# Nanobody variants against a DUF2249 domain-containing protein

The target is a DUF2249 domain-containing protein from a Vulcanimicrobiota bacterium.

Target sequence: MDNQKRIVRLDNRGLAPPEPMMRILTTIEDFDRDTILVANMDREPIFLFAELHDRGFAYSCDPEIGGGYLLKVYRE

Starting nanobody (numbered sequentially, not by an antibody scheme): QVQLQESGGGLVAAGGSLRLSCAASGNTFGINAMGWYRQAPGKERELVASINRAEIEVYADSVKGRFTISRDNAKNTVYLAMASLKPEDTAVYYCAAKESSSPYSVMLRESDVTYWGQGTQVTVSS

The predicted pose of the binder on its target:
């Protein structure tokens, strides 16, 4: 009954807007409740957060030692 | 028509490492996601890892941090580096590939798999 849990890794460092946001939104389109995105980001994707919420996703975005951010996205 | 050929399986002691390869040949233009499923005796087939042409990687939680998938698009080959192997990793490992029009489609669901390899046995002894 339970689906297998999965981790999707996405490296968005070194990319110019809007590519990081486009990659995230397209990637999570297929997600079920057992899948989590873990993405490396150069900057906090503030404009993405409302779109994630509107699509039924939760998130966390934490700064990393050495610079950048670790974004996690999963279906509520 | 696409053919998938696995290699690199075998017997290894627990804690050991193996590297699986899967080469795709034939008309590979439409192939986007490639990866690995495994099936232990008496168990359902389960995803291990997959990677698409954009090199977005997917892992089963049970292998995260121990297994690494990669691909060489010029050779149409995917690799699975397996480290810290456990007896529960014992299974037949099947290469799988999916056709897709989207470069960002990442999920290699079993029902969507277009091509399967014949499988390679991985046995992890204690």
């Amino acid at each position: 009954m339970d689906n297998q849990k999965r981790i999707v890794r996405l490296d968005n460092r070194g990319l110019a807007p809007p590519e990081p946001m486009m990659r995230i939104l397209t990637t999570i389109e297929d997600f079920d409740r057992d899948t989590i995105l873990v993405a490396n980001m150069d900057r906090e994707p503030i404009f993405l957060f409302a779109e994630l919420h509107d699509r039924g996703f939760a998130y966390s975005c934490d700064p990393e030692i050495g610079g950048g951010y670790l974004l996690k996205v999963y279906r509520e | 028509q696409v053919q998938l050929q696995e290699s690199g399986g075998g017997l290894v002691a627990a804690g050991g490492s193996l590297r699986l390869s899967c080469a795709a040949s034939g008309n590979t233009f439409g192939i986007n996601a490639m990866g690995w499923y495994r099936q232990a005796p008496g168990k359902e087939r389960e995803l291990v890892a997959s990677i698409n042409r954009a090199e977005i990687e997917v892992y089963a939680d049970s292998v995260k941090g121990r297994f690494t998938i990669s691909r060489d698009n010029a050779k149409n080959t995917v690799y699975l580096a397996m480290a810290s192997l456990k007896p529960e990793d014992t299974a037949v490992y099947y290469c799988a590939a999916k056709e897709s029009s989207s470069p960002y489609s990442v999920m290699l669901r079993e029902s969507d798999v277009t091509y399967w390899g014949q499988g390679t046995q991985v046995t992890v002894s204690s």

All structures and binding effects described here are computed by a model, and none is measured.

## Round 1

Glu57Asp + Tyr104Arg in the nanobody has a strongly negative predicted effect. In the starting design, which serves as the template, CDR2 residue Glu57 forms a backbone hydrogen bond with target Arg9, and CDR3 residue Tyr104 lies against target helix residues Arg23 and Thr26. The variant cannot be placed reliably. Repulsion between the new arginine and target Arg23 is one possible cause.

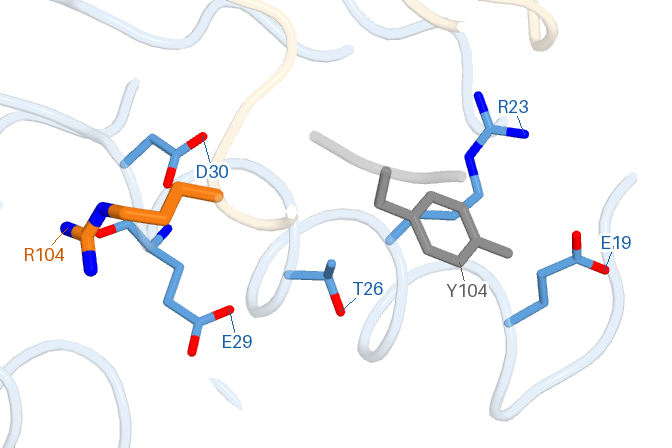
Tyr104Arg, overlaid on the template's pose near target Arg23 and Thr26, with the old side chain gray, the new one orange and target residues blue. Each close-up shows one of several predicted models, with close polar atoms joined by dashes; the text follows the consensus of the predictions, so the two can differ.

## Round 2

Ile31Val leaves predicted affinity essentially unchanged, and the template stays. Neither side chain at this CDR1 position makes lasting contact with the target, which probably explains why removing a carbon matters so little.

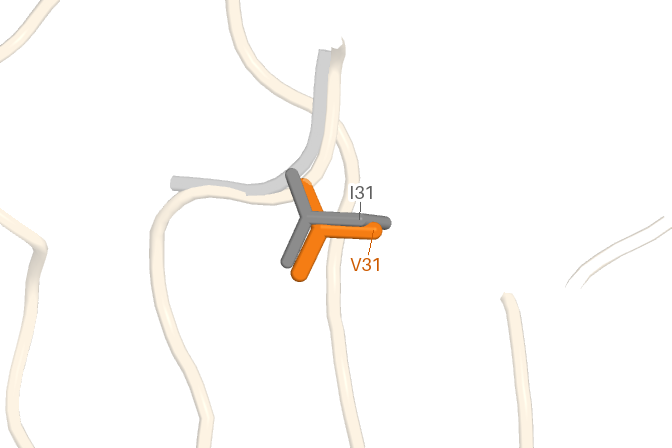
Ile31Val, with no target residue near enough to draw.

## Round 3

Ile56Trp + Glu57Gly is expected to give a much weaker binder. In the template, Ile56 rests against target Leu10, but the variant has no dependable bound structure. A bulky indole may crowd this spot, while glycine may loosen the backbone that pairs with the target strand.

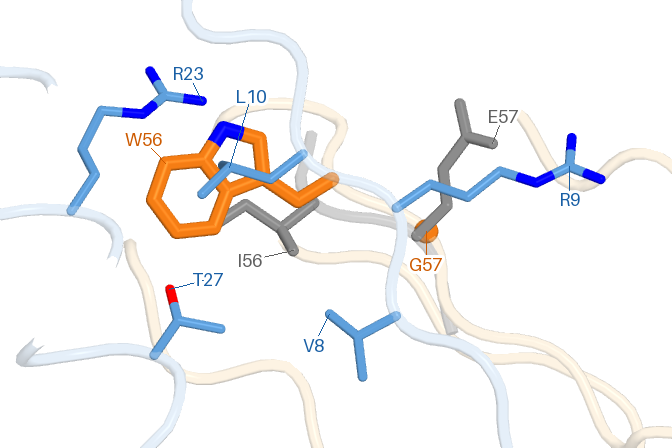
Ile56Trp + Glu57Gly, overlaid on the template's pose near target Arg9 and Leu10.

## Round 4

With Ile56Phe + Glu57Thr + Val58Leu, predicted affinity falls sharply. These swaps alter a continuous stretch of CDR2 along the target strand, including Val58, which contacts target Arg6 and Val8. The model settles on no clear arrangement, so the loss cannot be traced to any one swap.

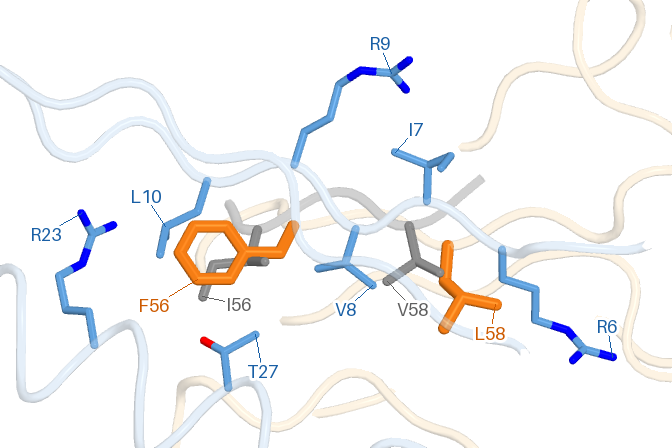
Ile56Phe and Val58Leu beside the target strand from Arg6 to Leu10.

## Round 5

Ile56Leu alone makes the nanobody far less likely to bind, by the model. Leucine matches isoleucine in size and hydrophobicity, yet the complex becomes too uncertain to assign contacts. The site by target Leu10 may need isoleucine's β-branched shape, which also favors an extended backbone and is absent from tryptophan and phenylalanine too.

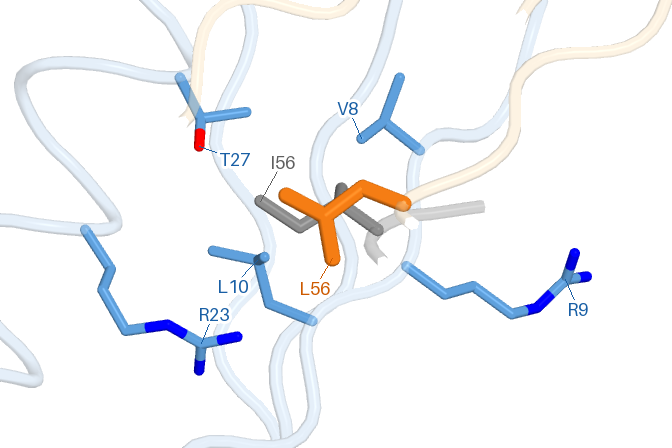
Ile56Leu near target Val8, Arg9 and Leu10.

## Round 6

Asn52Thr is predicted to boost binding greatly and is carried into the template. Neither residue at this CDR2 position contacts the target consistently, so the effect appears indirect, perhaps through loop shape.

Elsewhere, binder Lys98 gains a salt bridge to target Asp30, and binder Leu108 gains packing and a backbone hydrogen bond with target Arg6. Binder Val58, Val106 and Met107 lose their packing against target Arg6, Thr27 and Asp30, respectively.

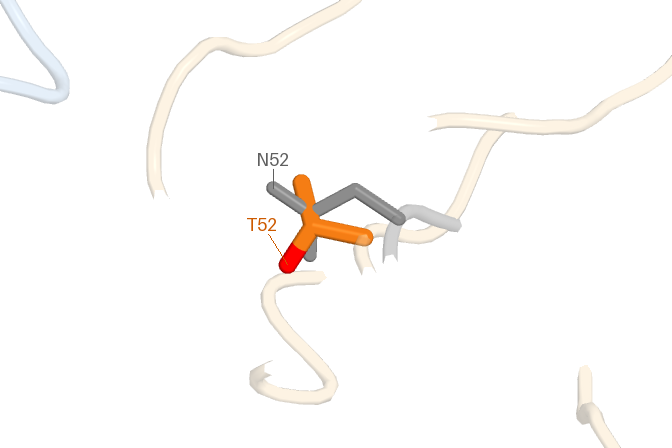
Asn52Thr, with no target residue within drawing range.

## Round 7

The predicted effect of Ser105Arg + Glu110Ala is positive, and both CDR3 swaps join the template. Ser105 only grazes target Asp30, whereas the long, positively charged arginine forms salt bridges with target Glu29 and Asp30. Binder Lys98 gives up its bridge, and binder Tyr104 gains a backbone hydrogen bond to target Thr27.

Position 110 has no persistent contact before or after. Charge pairing is the more obvious explanation, although the swaps are not tested separately.

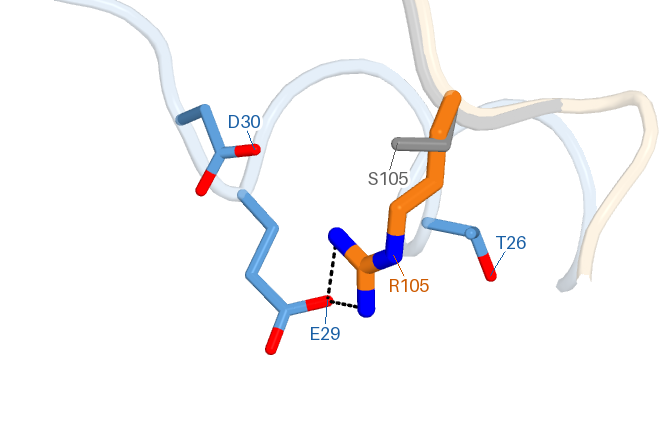
Ser105Arg beside target Thr26, Glu29 and Asp30.

## Round 8

Tyr59Ala + Arg105Ala is predicted to diminish binding. In CDR2, Ala59 keeps the backbone hydrogen bond to target Ile7 but lacks the ring that lay against target Arg9. Ala105 cannot pair with target Glu29 or Asp30, and binder Tyr104 loses its bond to target Thr27. Either truncation could contribute.

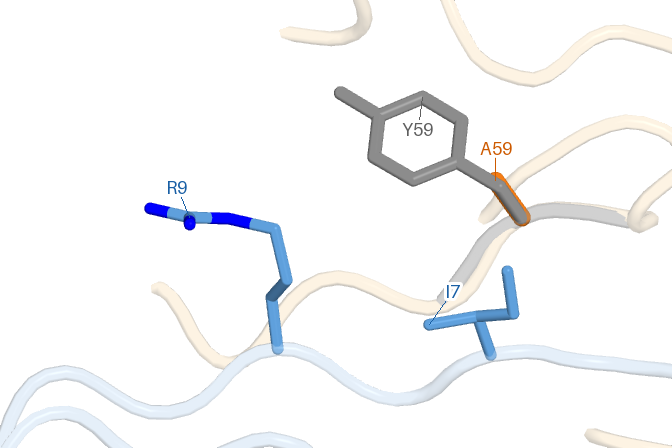
Tyr59Ala near target Ile7 and Arg9.

## Round 9

Predicted affinity drops steeply with Glu57Pro + Tyr104Trp. Pro57 retains a backbone hydrogen bond to target Arg9, but binder Tyr59 no longer leans on that residue. Trp104 still covers target Arg23 and Thr26, without the backbone bond to target Thr27. These modest changes do not fully explain so large a decline.

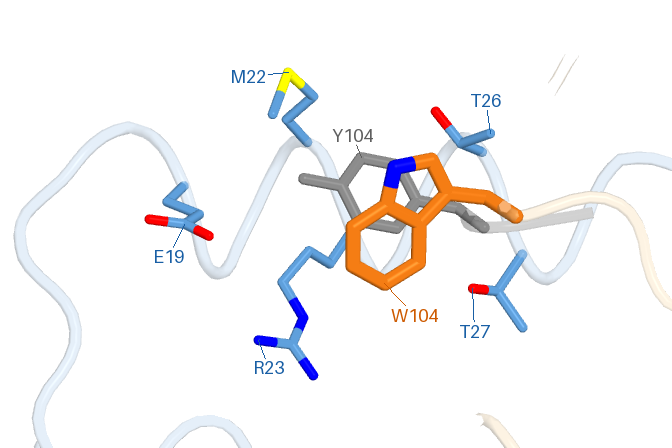
Tyr104Trp beside target helix residues Arg23, Thr26 and Thr27.

## Round 10

Arg105Trp + Leu108Val + Arg109His is expected to be a far weaker binder, and its placement on the target is uncertain. The swaps remove the charge that pairs with target Glu29 and Asp30 and shorten the leucine nestled against target Arg6, Phe31 and Thr35. They also replace Arg109, which bonds to target Asp32 and the backbone of target Asp30. Their separate effects are unresolved.

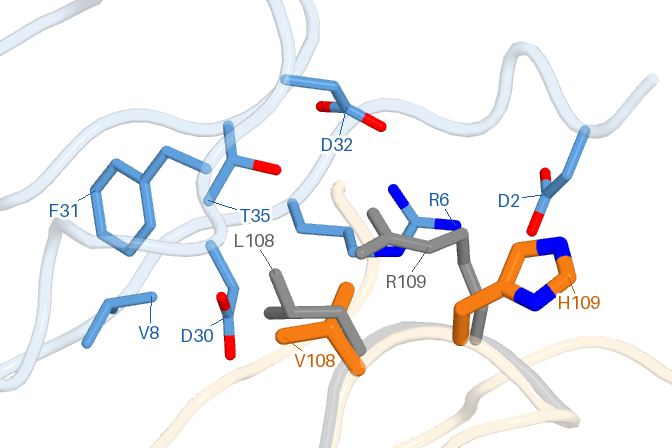
Leu108Val and Arg109His, overlaid on the template's pose near target Arg6, Phe31, Asp32 and Thr35.

## Round 11

Val58Leu has a large negative predicted effect. Valine contacts target Val8, and leucine reaches target Arg6 as well. However, binder Leu108 loses both its packing and its backbone bond with target Arg6, touching target Asp30 instead, and binder Tyr59 leaves target Arg9. The longer side chain seems to gain its contact at the expense of CDR3.

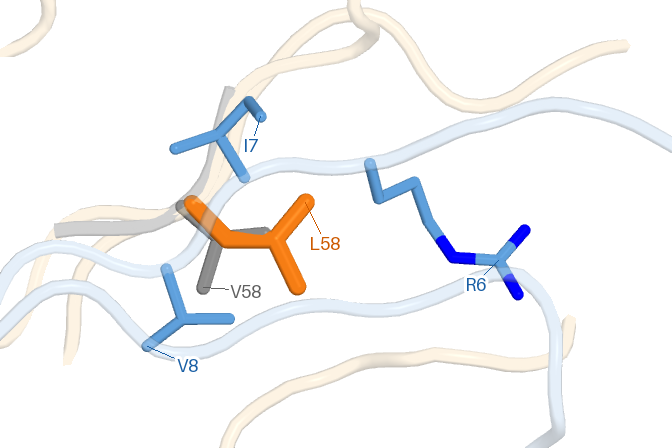
Val58Leu against target Arg6, Ile7 and Val8.

## Round 12

By the model, Glu57Trp + Arg105Lys is much less likely to bind. Trp57 keeps the backbone bond and adds packing against target Arg9, while Lys105 preserves the salt bridges to target Glu29 and Asp30.

Although a few hydrophobic and other close contacts appear elsewhere, framework residues Glu46 and Leu47 lose their hydrogen bonds to target Gln4, and binder Leu47 also leaves target Arg6. This suggests a shifted fit that local gains do not offset.

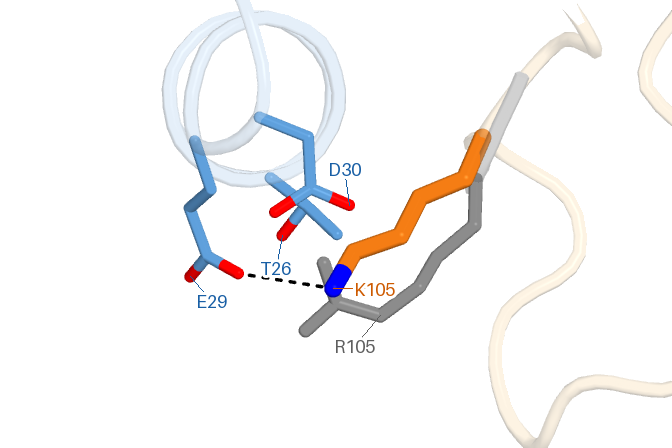
Arg105Lys near target Thr26, Glu29 and Asp30.

## Round 13

Predicted affinity rises with Glu55Asp + Tyr59Phe + Arg109Ile, which becomes the template. Asp55, like the glutamate before it, only brushes target Arg9. Phe59 keeps the backbone bond to target Ile7 but not the packing against target Arg9.

Ile109 makes only slight contact with target Asp2 and Arg6. It gives up arginine's bonds to target Asp30 and Asp32, but also removes a positive charge close to target Arg6. Relief of that repulsion may outweigh the lost bonds, though no swap is isolated.

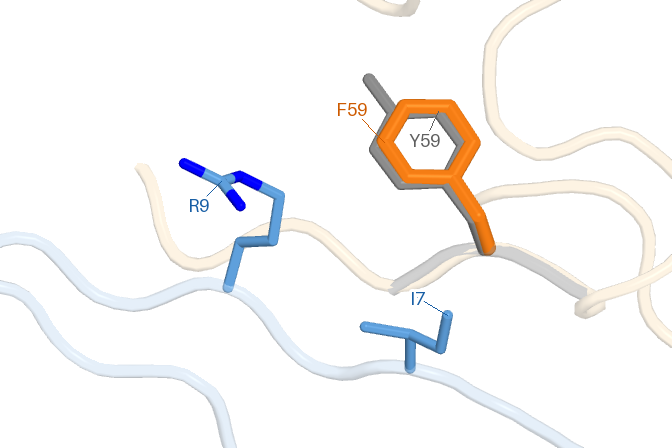
Tyr59Phe near target Ile7 and Arg9.

## Round 14

Glu57Arg + Val106Leu is expected to be a weaker binder. Arg57 maintains the backbone bond but puts a positive charge near target Arg9. In CDR3, Leu106 presses against target Val8 and Phe31, where valine only skims target Val8 and Thr27.

Binder Tyr104 loses its hydrogen bonds to target Thr27 and Glu19, the latter present in the current template, and binder Arg105 trades packing on target Thr26 for a bond to its backbone. The extra bulk may displace the loop from the helix.

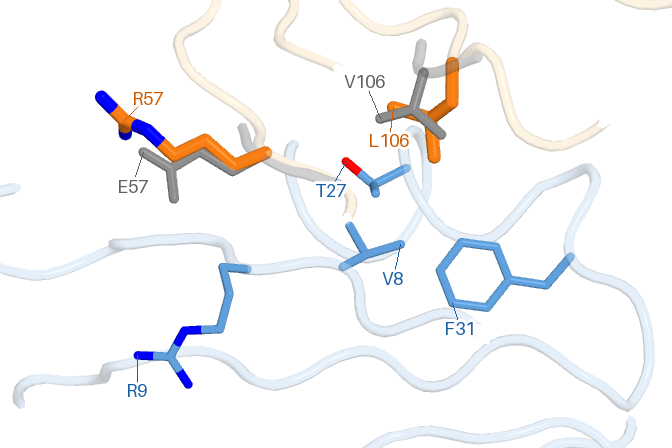
Glu57Arg and Val106Leu near target Val8, Arg9, Thr27 and Phe31.

## Round 15

For Tyr104Gln, the predicted effect is negative. Glutamine still lies against target Arg23 and Thr26, but the hydrogen bonds to target Glu19 and Thr27 disappear, and binder Ile56 comes into contact with target Thr27. Tyrosine probably suits this helix because its ring covers the surface while its hydroxyl reaches the acidic side chain.

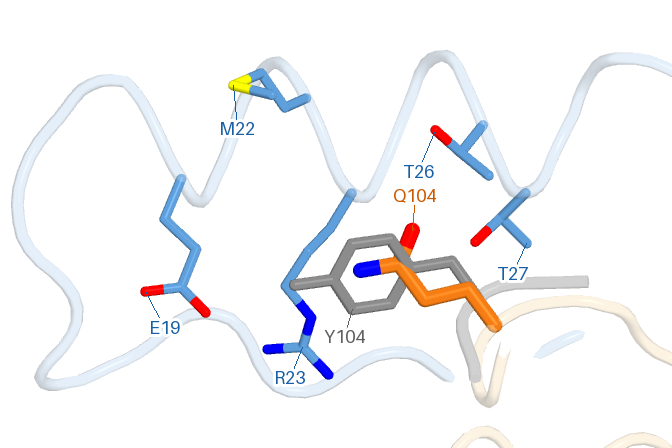
Tyr104Gln along the target helix from Glu19 to Thr27.

## Round 16

On its own, Glu57Pro is predicted to diminish binding severely. Proline keeps a backbone bond to target Arg9 and also packs against it. Further away, binder Glu46 loses its bond to target Gln4, and binder Tyr104 loses those to target Glu19 and Thr27.

Proline's rigidity may distort the strand pairing. The swap also removes a negative charge near target Arg9, although the aspartate variant, with its accompanying swap, keeps that charge and still fares poorly.

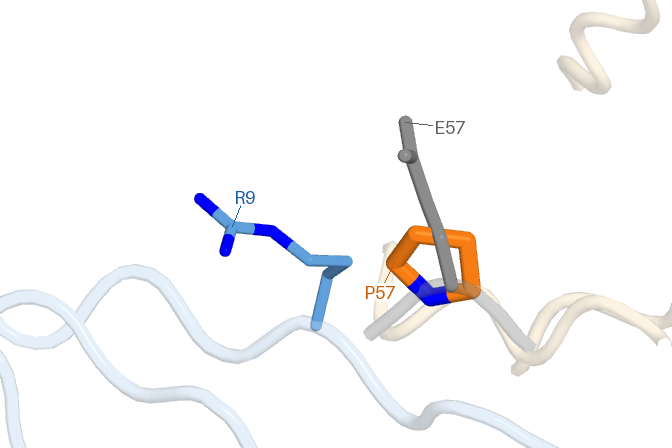
Glu57Pro next to target Arg9.

## Round 17

Tyr104Trp + Leu108Pro brings a large fall in predicted affinity. Trp104 extends the helix contact to target Met22 but makes no bond to target Glu19. Pro108 keeps the backbone bond to target Arg6, yet packs against target Asp30 and Thr35 rather than target Arg6, Phe31 and Thr35.

New contacts, including a salt bridge from binder Lys98 to target Asp30, evidently do not compensate. Both the missing hydroxyl and the lost leucine packing may matter.

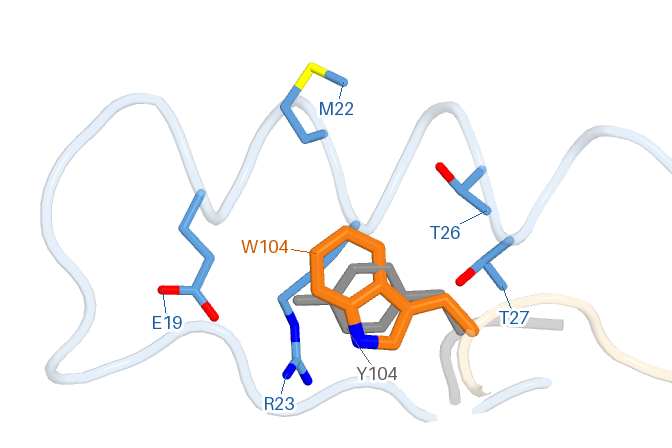
Tyr104Trp beside target Glu19, Met22, Arg23 and Thr26.

## Round 18

Phe59Tyr + Arg105Ser + Ile109Asn is far less likely to bind, according to the model. Tyr59 retains the backbone bond to target Ile7, and Asn109 gains a hydrogen bond to target Arg6. Ser105, however, loses the salt bridges to target Glu29 and Asp30 and the packing against target Thr26.

Binder Tyr104 also loses its hydrogen bonds, and binder Leu108 no longer packs against target Arg6. The pattern fits a role for Arg105 in anchoring CDR3, without isolating it.

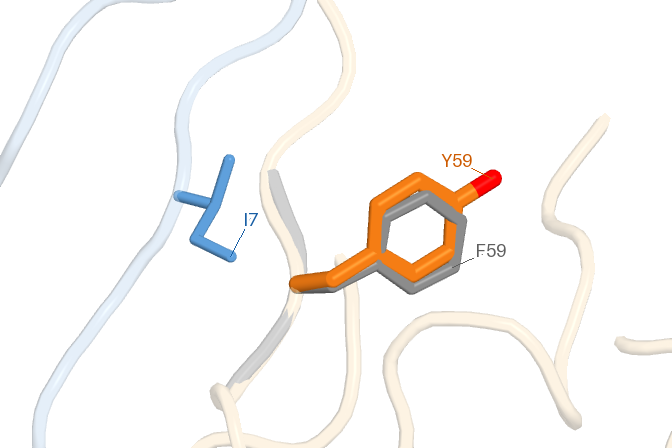
Phe59Tyr next to target Ile7.

## Final design

The best design is the template from round 13, carrying Asn52Thr + Glu55Asp + Tyr59Phe + Ser105Arg + Arg109Ile + Glu110Ala. It is expected to be a much stronger binder than the starting nanobody, and its interface is modelled with confidence.

Final sequence: QVQLQESGGGLVAAGGSLRLSCAASGNTFGINAMGWYRQAPGKERELVASITRADIEVFADSVKGRFTISRDNAKNTVYLAMASLKPEDTAVYYCAAKESSSPYRVMLIASDVTYWGQGTQVTVSS

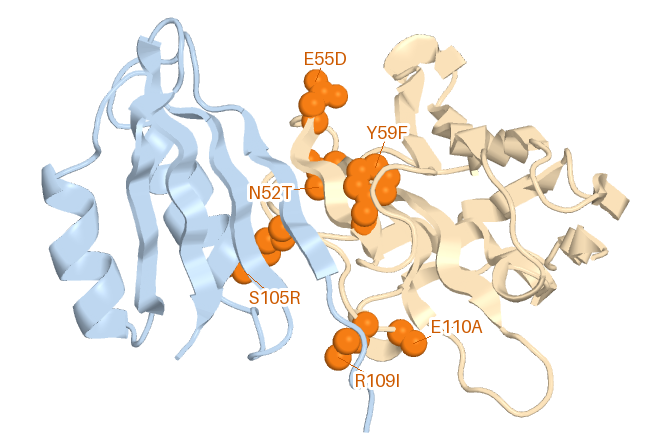
The final complex, with the target pale blue, the binder pale orange and side chains that differ from the start as orange spheres.

## What the predictions favor

Along the target's N-terminal segment and strand, the predictions favor backbone pairing from binder Glu57, Phe59 and Asp61 to target Arg9, Ile7 and Lys5, supported by binder Glu46 and Leu47 at target Gln4. The β-branched binder residues Ile56 and Val58 suit target Leu10 and Val8, and even leucine is a poor substitute. Every variant replacing binder Glu57 fares worse, though only proline is tested alone. Threonine is preferred to asparagine at binder position 52, apparently indirectly.

In CDR3, the predictions favor tyrosine at 104 against the target helix, arginine at 105 for target Glu29 and Asp30, and leucine at 108 against target Arg6, Phe31 and Thr35. An uncharged isoleucine at 109, near target Arg6, is part of a favorable combination. The changes to avoid are proline in the paired strand, extra bulk at binder positions 56 and 58, and swaps that gain a local contact while disturbing the framework or CDR3 hydrogen bonds.